Side-chain swaps in a minibinder against a manganese transport regulator

The target was a manganese transport transcriptional regulator from Euryarchaeota. The site considered here was a mostly helical surface in the second half of its chain, and the binder was a helical minibinder of 76 residues.

Target sequence: MDQNIYKLGQPKLFTDKMPKQDVEEYLEAILDIVNEKGLAKTTDIAQALGVSPSSVTEVIQRLNKNDLIFYEPYKGATLTEKGLKIANKIKRKHRLLEIFLGDYLKINSANIHKEACRMEHCISDEVTDALCKMMGGPSKCPCGKNIPKCDSDADCDICLRR

Starting binder sequence: QDLAEAIKYLLEALLIIRQGPLEPADEAYEIVYNNTEDLSEELRENFFEVLDQAAEAQGLAEVAERHRRRRRRRRR

A model of the two together, with the target as the first chain:
């Protein structure tokens, strides 16, 4: 009998057998598409994430089951309040990371977006808030996009002033 | 992949500094020293400048200055 080696660290599952990172990437993409077009079609999501439409359909059905999106077959998806909160947290992490990588670490501008994408799913809200405070509470990323506020941190003087 | 991992260690170090006891602040600097050896000297210095700013904001200027002197010695 082989040793049971499958106990190495598994990704934390956010939904039914879905890694947290996959959920966050889909919700972020859906938010972007909805902001641009009003509704996120499966083909738009597939193009944005570089995956097959069948893979998107599988994920979308699970996101709908978990109350993260409103999904109507043959029409598309929008975000629930719960899904929108998750998507905005990730956008905030992404945009704060871009400022940090570009202005503080002076990473080559060609790599800033890629590195922020790789890191945004790994940093905690606590680290994110500390980073924001250290940087003086920026309201816009280097690309000119708004940085979402902390939703409910009444102790964050910077977010209260925005 | 080495860059992304190095940045994660820097963020861990920043959290240690922000949480505030004086003695762990040296540990934050050691984490960065030990996990950035593959980075260019210029990029590595940017990492330490971030730590110095964070330490000074937490009232730990002595720690920042001590490690700043340590880095100046090593540049030879």
């Amino acid at each position: 009998m082989d040793q049971n080696i499958y106990k190495l660290g598994q990704p934390k599952l956010f939904t039914d057998k879905m890694p947290k990172q996959d959920v966050e990437e889909y919700l972020e993409a859906i938010l972007d598409i909805v902001n641009e077009k009003g509704l996120a079609k499966t083909t738009d999501i597939a193009q944005a994430l570089g995956v097959s439409p069948s893979s998107v359909t599988e994920v979308i059905q699970r996101l709908n089951k978990n109350d993260l999106i409103f999904y109507e077959p043959y029409k598309g998806a929008t975000l629930t309040e719960k899904g929108l909160k998750i998507a905005n947290k990730i956008k905030r992490k992404h945009r704060l990371l871009e400022i940090f990588l570009g202005d503080y670490l002076k990473i080559n501008s060609a790599n800033i977006h890629k590195e922020a994408c790789r890191m945004e799913h790994c940093i905690s809200d606590e680290v994110t808030d500390a980073l924001c405070k250290m940087m003086g509470g920026p309201s816009k990323c280097p690309c000119g996009k708004n940085i979402p506020k902390c939703d409910s941190d009444a102790d964050c003087d910077i977010c209260l002033r925005r | 992949q080495d860059l992304a991992e190095a940045i994660k260690y820097l963020l861990e170090a920043l959290l240690i500094i922000r949480q505030g006891p004086l003695e762990p602040a040296d540990e934050a600097y050691e984490i960065v020293y030990n996990n950035t050896e593959d980075l260019s000297e210029e990029l590595r210095e940017n990492f330490f400048e971030v730590l110095d700013q964070a330490a000074e904001a937490q009232g730990l200027a002595e720690v920042a200055e001590r490690h700043r002197r340590r880095r100046r010695r090593r540049r030879r």

Every structure and every effect on binding described here was a computer's prediction, not a measurement. Each mutant was made from the best design so far, called the parent, and compared with it.

The first mutant carried L10F, in helix 1 of the binder. The starting design could not be placed reliably on the target, so L10 had no known partners. Introducing L10F was predicted to leave binding about the same. The mutant's position was just as uncertain, leaving no contacts to interpret, and the swap was dropped.

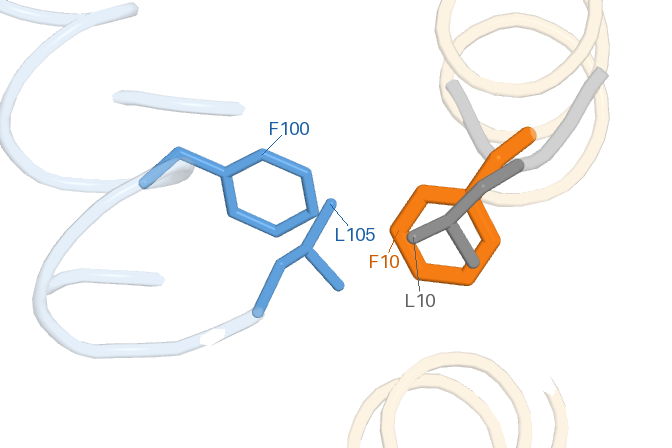
Binder swap L10F near target F100 and L105, with the old side chain gray, the new one orange and target residues blue. In every panel, a dashed line is a polar contact in that particular model; the text counts only contacts that most of the models share.

Next came L11F+R76Q, in helix 1 and at the binder's tail, where neither old residue had assignable contacts. Upon these swaps, the complex was predicted to form about as readily. The binder still found no settled position, and neither swap was kept.

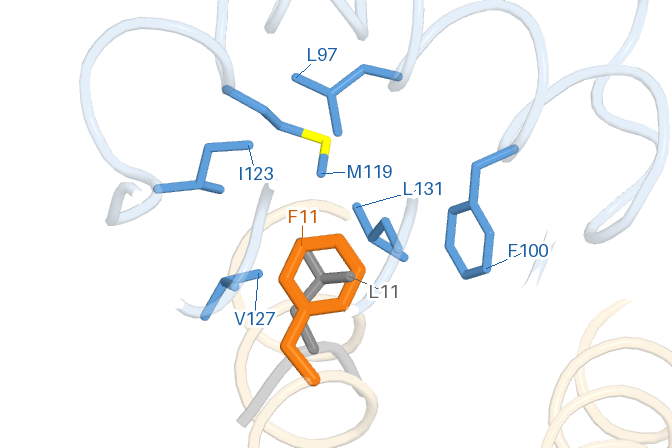
Binder swap L11F with target L97, F100, M119, I123, V127 and L131.

L10M replaced the unplaced L10 with a more flexible hydrophobic residue. With L10M, the modelled hold on the target was essentially unchanged. M10 lay against target L105, but that contact was apparently too little to matter, and the parent stayed.

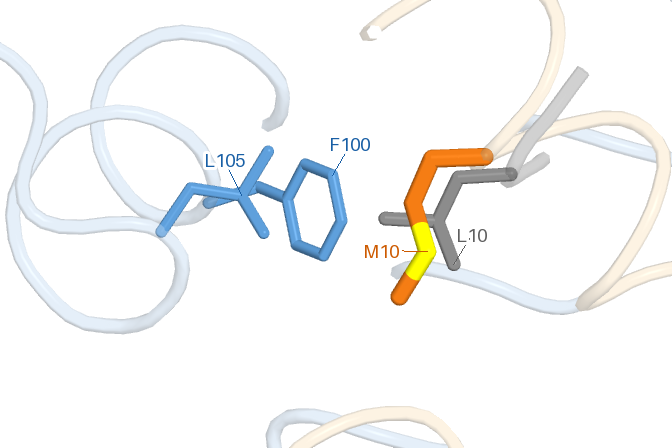
Binder swap L10M beside target F100 and L105.

L15W put a large ring in place of another helix 1 leucine with no defined partner. The L15W form was predicted to grip about as tightly as the parent. W15 rested on target E126, a charged residue that may have offered the ring little useful burial. The swap was dropped.

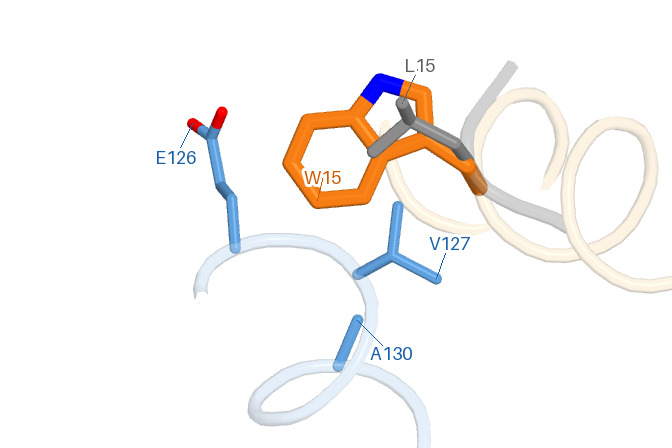
Binder swap L15W with target E126, V127 and A130.

R18Q exchanged a helix 1 arginine, also without reliable contacts, for a shorter, neutral amide. Introducing R18Q raised predicted binding greatly, and this mutant became the parent. Q18 hydrogen-bonded to the backbone of target A130 and sat against A130 and K133. The backbone bond probably helped fix the helix in place, and removing a positive charge near K133 may also have helped.

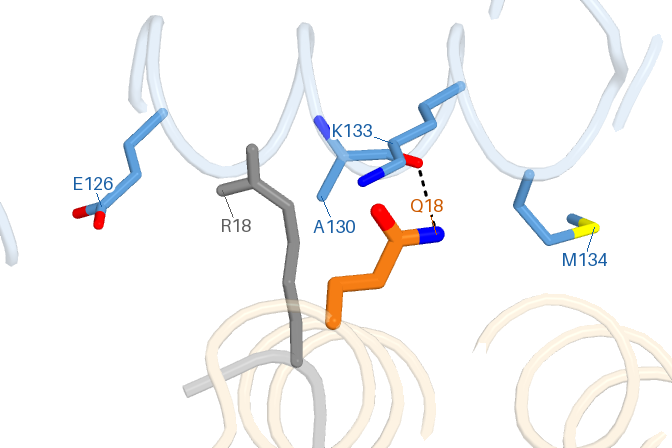
Binder swap R18Q with target E126, A130, K133 and M134.

Q18A then removed the amide that bonded to target A130 and lay beside K133. Upon Q18A, the complex was predicted to form far less readily, so Q18 stayed. A18 only grazed A130, while binder L14 moved from target L131 to F100 and binder L15 met V127. Alanine was just as uncharged as glutamine, which suggested that the value of Q18 came from its reach and hydrogen bond, beyond any relief of repulsion.

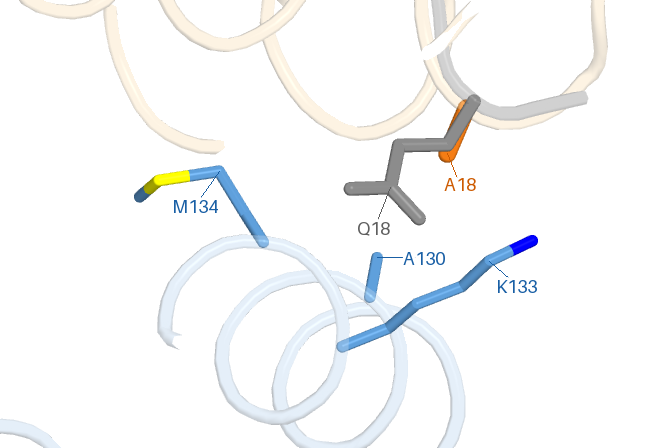
Binder swap Q18A with target A130, K133 and M134.

Q19R altered the neighboring glutamine, which hydrogen-bonded to target E126. With Q19R, the predicted hold loosened, and the swap was rejected. R19 formed a salt bridge with E126, so the contacts alone did not explain the loss. In general, charged groups give up favorable contact with water when they pair, and a salt bridge need not beat a neutral hydrogen bond.

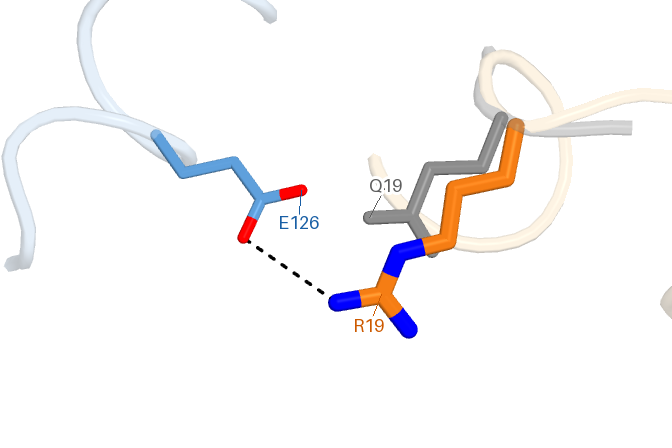
Binder swap Q19R beside target E126.

K8Y replaced a helix 1 lysine that made no lasting contact with the target. The K8Y form was predicted to grip more tightly and became the parent, now carrying R18Q+K8Y. Y8 lay across target M119, C122 and I123. A broad aromatic ring probably suited this nonpolar patch better than a mobile, charged side chain.

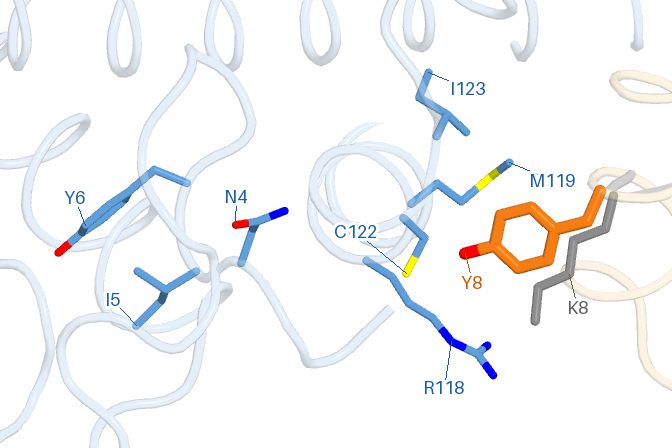
Binder swap K8Y with target residues including R118, M119, C122 and I123.

V50H changed a helix 3 valine that nestled among target F100, Y104 and M134. Introducing V50H lowered predicted binding sharply, and valine was retained. H50 touched Y104 and bonded to its backbone but left F100 and M134. Binder L14 also lost target L131, and binder Q53 lost its bond to the M134 backbone. The larger, more polar ring likely fitted this hydrophobic spot poorly and disturbed both helices.

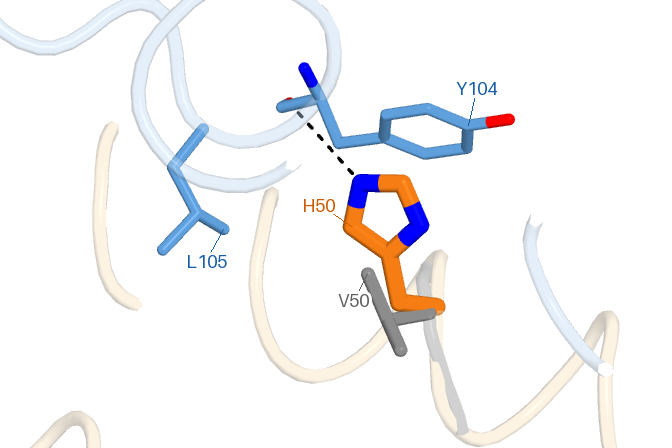
Binder swap V50H near target Y104 and L105, with the old binder laid onto the new pose.

L43M+V50R changed that same valine along with L43, a helix 3 residue that only brushed target L105 and I107. Upon these swaps, the modelled complex formed far less readily, and both were discarded. M43 met I107, R50 lay against Y104 and L105, and binder N46 gained a bond to the Y104 backbone. However, binder Y8 lost target M119, and the same L14 and Q53 contacts vanished as with histidine. That resemblance pointed toward position 50, though a cost from L43M could not be excluded.

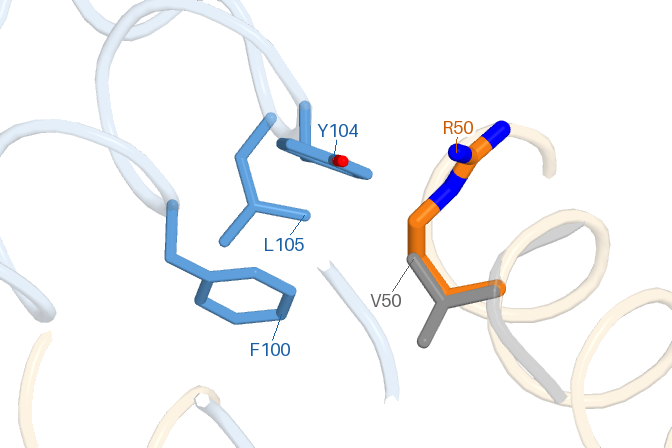
Binder swap V50R near target F100, Y104 and L105, with the old binder laid onto the new pose.

In L11F+N34E, the old L11 touched target F100, V127 and L131, while N34 in helix 2 had no steady partner. With this pair, the predicted hold tightened, and both swaps joined the parent. F11 kept the leucine's partners and added target L97 and I123, while E34 stayed out of contact. Binder L15 gained target V127, and binder L3 lost I107. Fuller packing by the ring was a plausible cause, but neither swap was tested alone. L11F had brought no gain alongside R76Q, perhaps because that earlier binder was not yet seated.

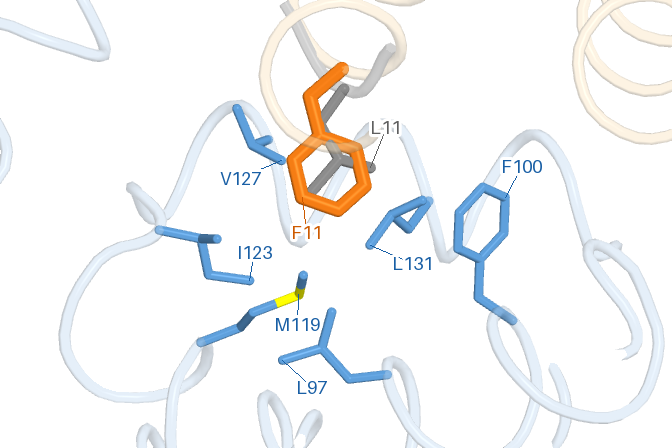
Binder swap L11F with target L97, F100, M119, I123, V127 and L131.

Q19R+A57V changed the glutamine bonded to target E126 and a helix 3 alanine with no regular contact. This form was predicted to grip about as tightly, and the parent stood. R19 paired with E126, V57 touched target K133, and binder Q53 and A54 met M134. In helix 1, L10, F11 and L14 lost target L105, L97 and A130 respectively, so gains and losses may have cancelled.

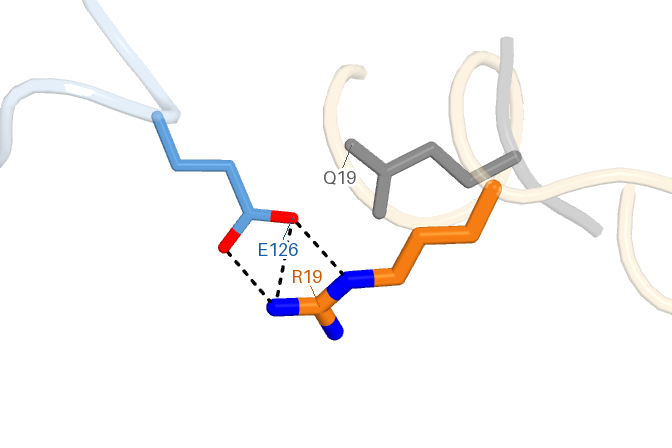
Binder swap Q19R, from the double mutant, beside target E126.

Q19R was then tried alone on this parent, again replacing the hydrogen-bond partner of target E126. Introducing it left predicted binding essentially intact, and it was not adopted. The salt bridge returned with no other contact changes. Having been harmful in one parent and neutral in another, arginine seemed to offer no advantage here.

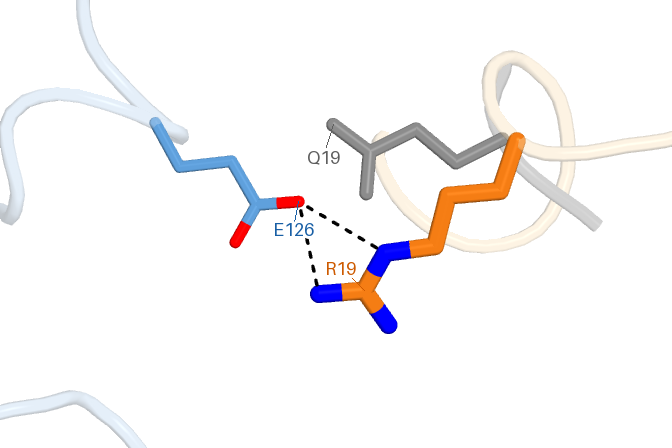
Binder swap Q19R, made alone, beside target E126.

A57V, the other half of that pair, enlarged the alanine that had no steady partner. Upon A57V, the complex was predicted to form about as readily, so alanine stayed. V57 again reached target K133, and binder Q53 and A54 met M134, but binder Y8, L10 and F11 lost C122, L105 and L97 respectively. Closer contact along helix 3 appeared to come at the expense of helix 1.

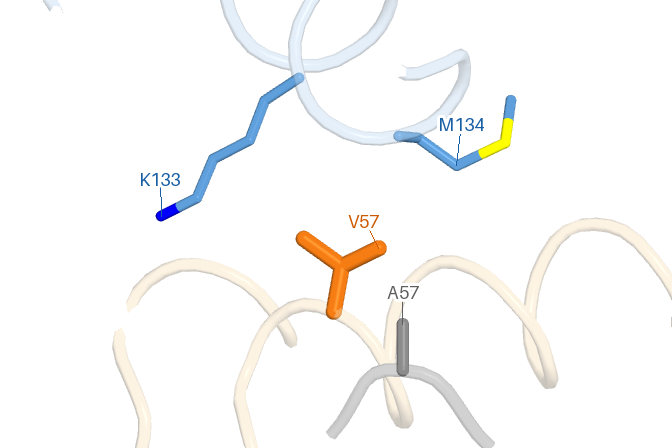
Binder swap A57V with target K133 and M134.

E45D shortened an acidic helix 3 residue that did not consistently touch the target. With E45D, the computed hold was about the same, and the parent was kept. D45 likewise found no partner, and keeping the same charge outside the interface presumably changed little.

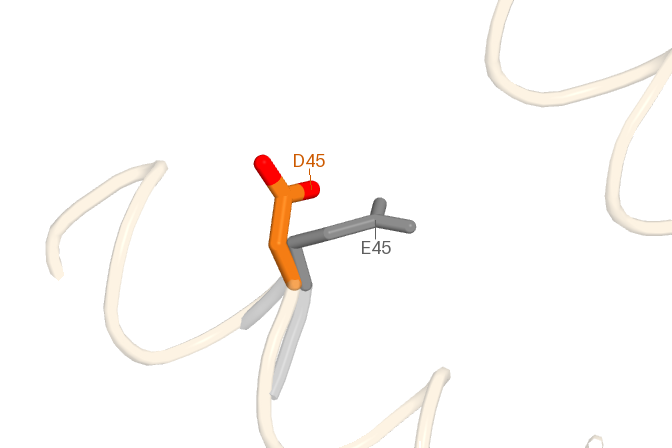
Binder swap E45D, with no target residue close enough to be drawn.

Q19R+Q53R replaced two glutamines, bonded respectively to target E126 and the M134 backbone. The double-arginine form was predicted to grip about as tightly and was not carried forward. R19 made its salt bridge, and R53, in helix 3, kept the backbone bond while leaning on target Y104 and M134. Binder F11 lost target L97, which may have offset the added packing.

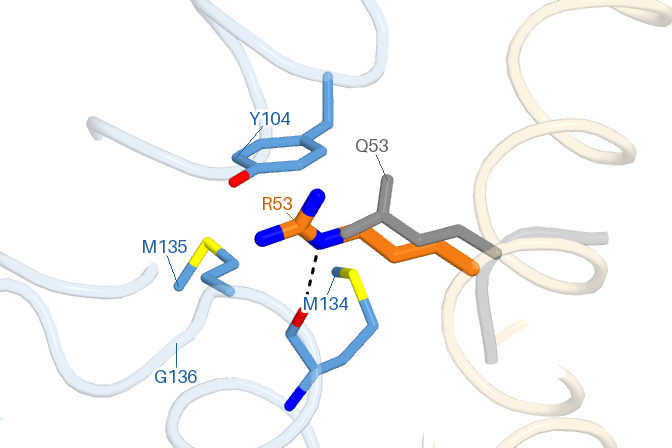
Binder swap Q53R with target Y104, M134, M135 and G136.

L15A trimmed the helix 1 leucine that lay against target E126 and V127. Introducing L15A lowered predicted binding greatly, and leucine was retained. A15 made no stable contact, and neighboring L14 lost target A130, L131 and M134, although binder L3 regained I107. L15 therefore seemed both to cover its own patch and to keep L14 seated.

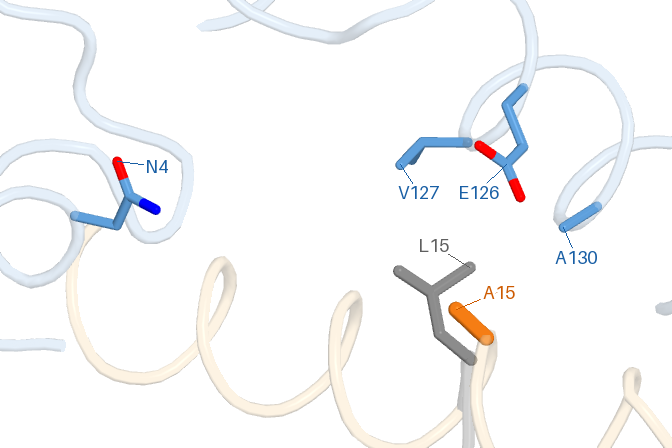
Binder swap L15A with target N4, E126, V127 and A130.

The best design overall was K8Y+L11F+R18Q+N34E. It was predicted to bind far better than the starting design, and its interface was modelled with confidence.

Final binder sequence: QDLAEAIYYLFEALLIIQQGPLEPADEAYEIVYENTEDLSEELRENFFEVLDQAAEAQGLAEVAERHRRRRRRRRR

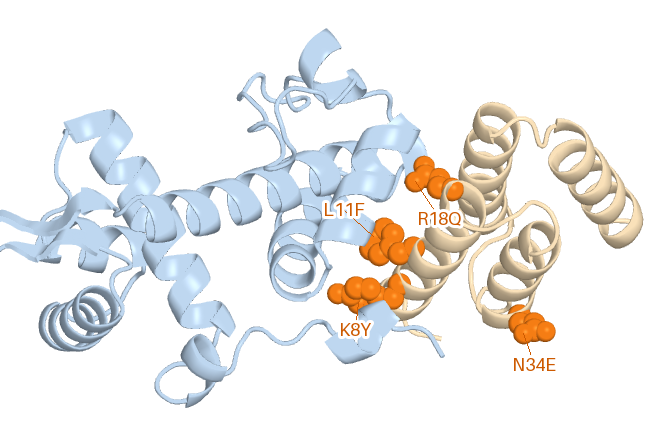
The whole final complex, with the target pale blue, the binder pale orange and side chains that differ from the start as orange spheres.

Taken together, the predictions favored a hydrophobic face built from binder helices 1 and 3, edged with neutral hydrogen bonds. In helix 1, they favored an aromatic residue at position 8 near target C122, and leucine over alanine at 15 against E126 and V127. The best design also placed F11 among target L97, F100, I123, V127 and L131, with binder I7, L10 and L14 completing that face. In helix 3, they favored a compact, nonpolar valine at 50 against target F100, Y104 and M134, while binder L43, N46 and F47 gathered around target L105.

At the edge, the predictions favored glutamine at binder position 18, bonded to the target A130 backbone, while glutamines at 19 and 53 did at least as well as the arginine mutants. They argued against arginine at 18, alanine at 15 or 18, and large polar side chains at 50. A new salt bridge or peripheral contact was no assurance of better predicted binding, particularly when hydrophobic contacts were lost elsewhere.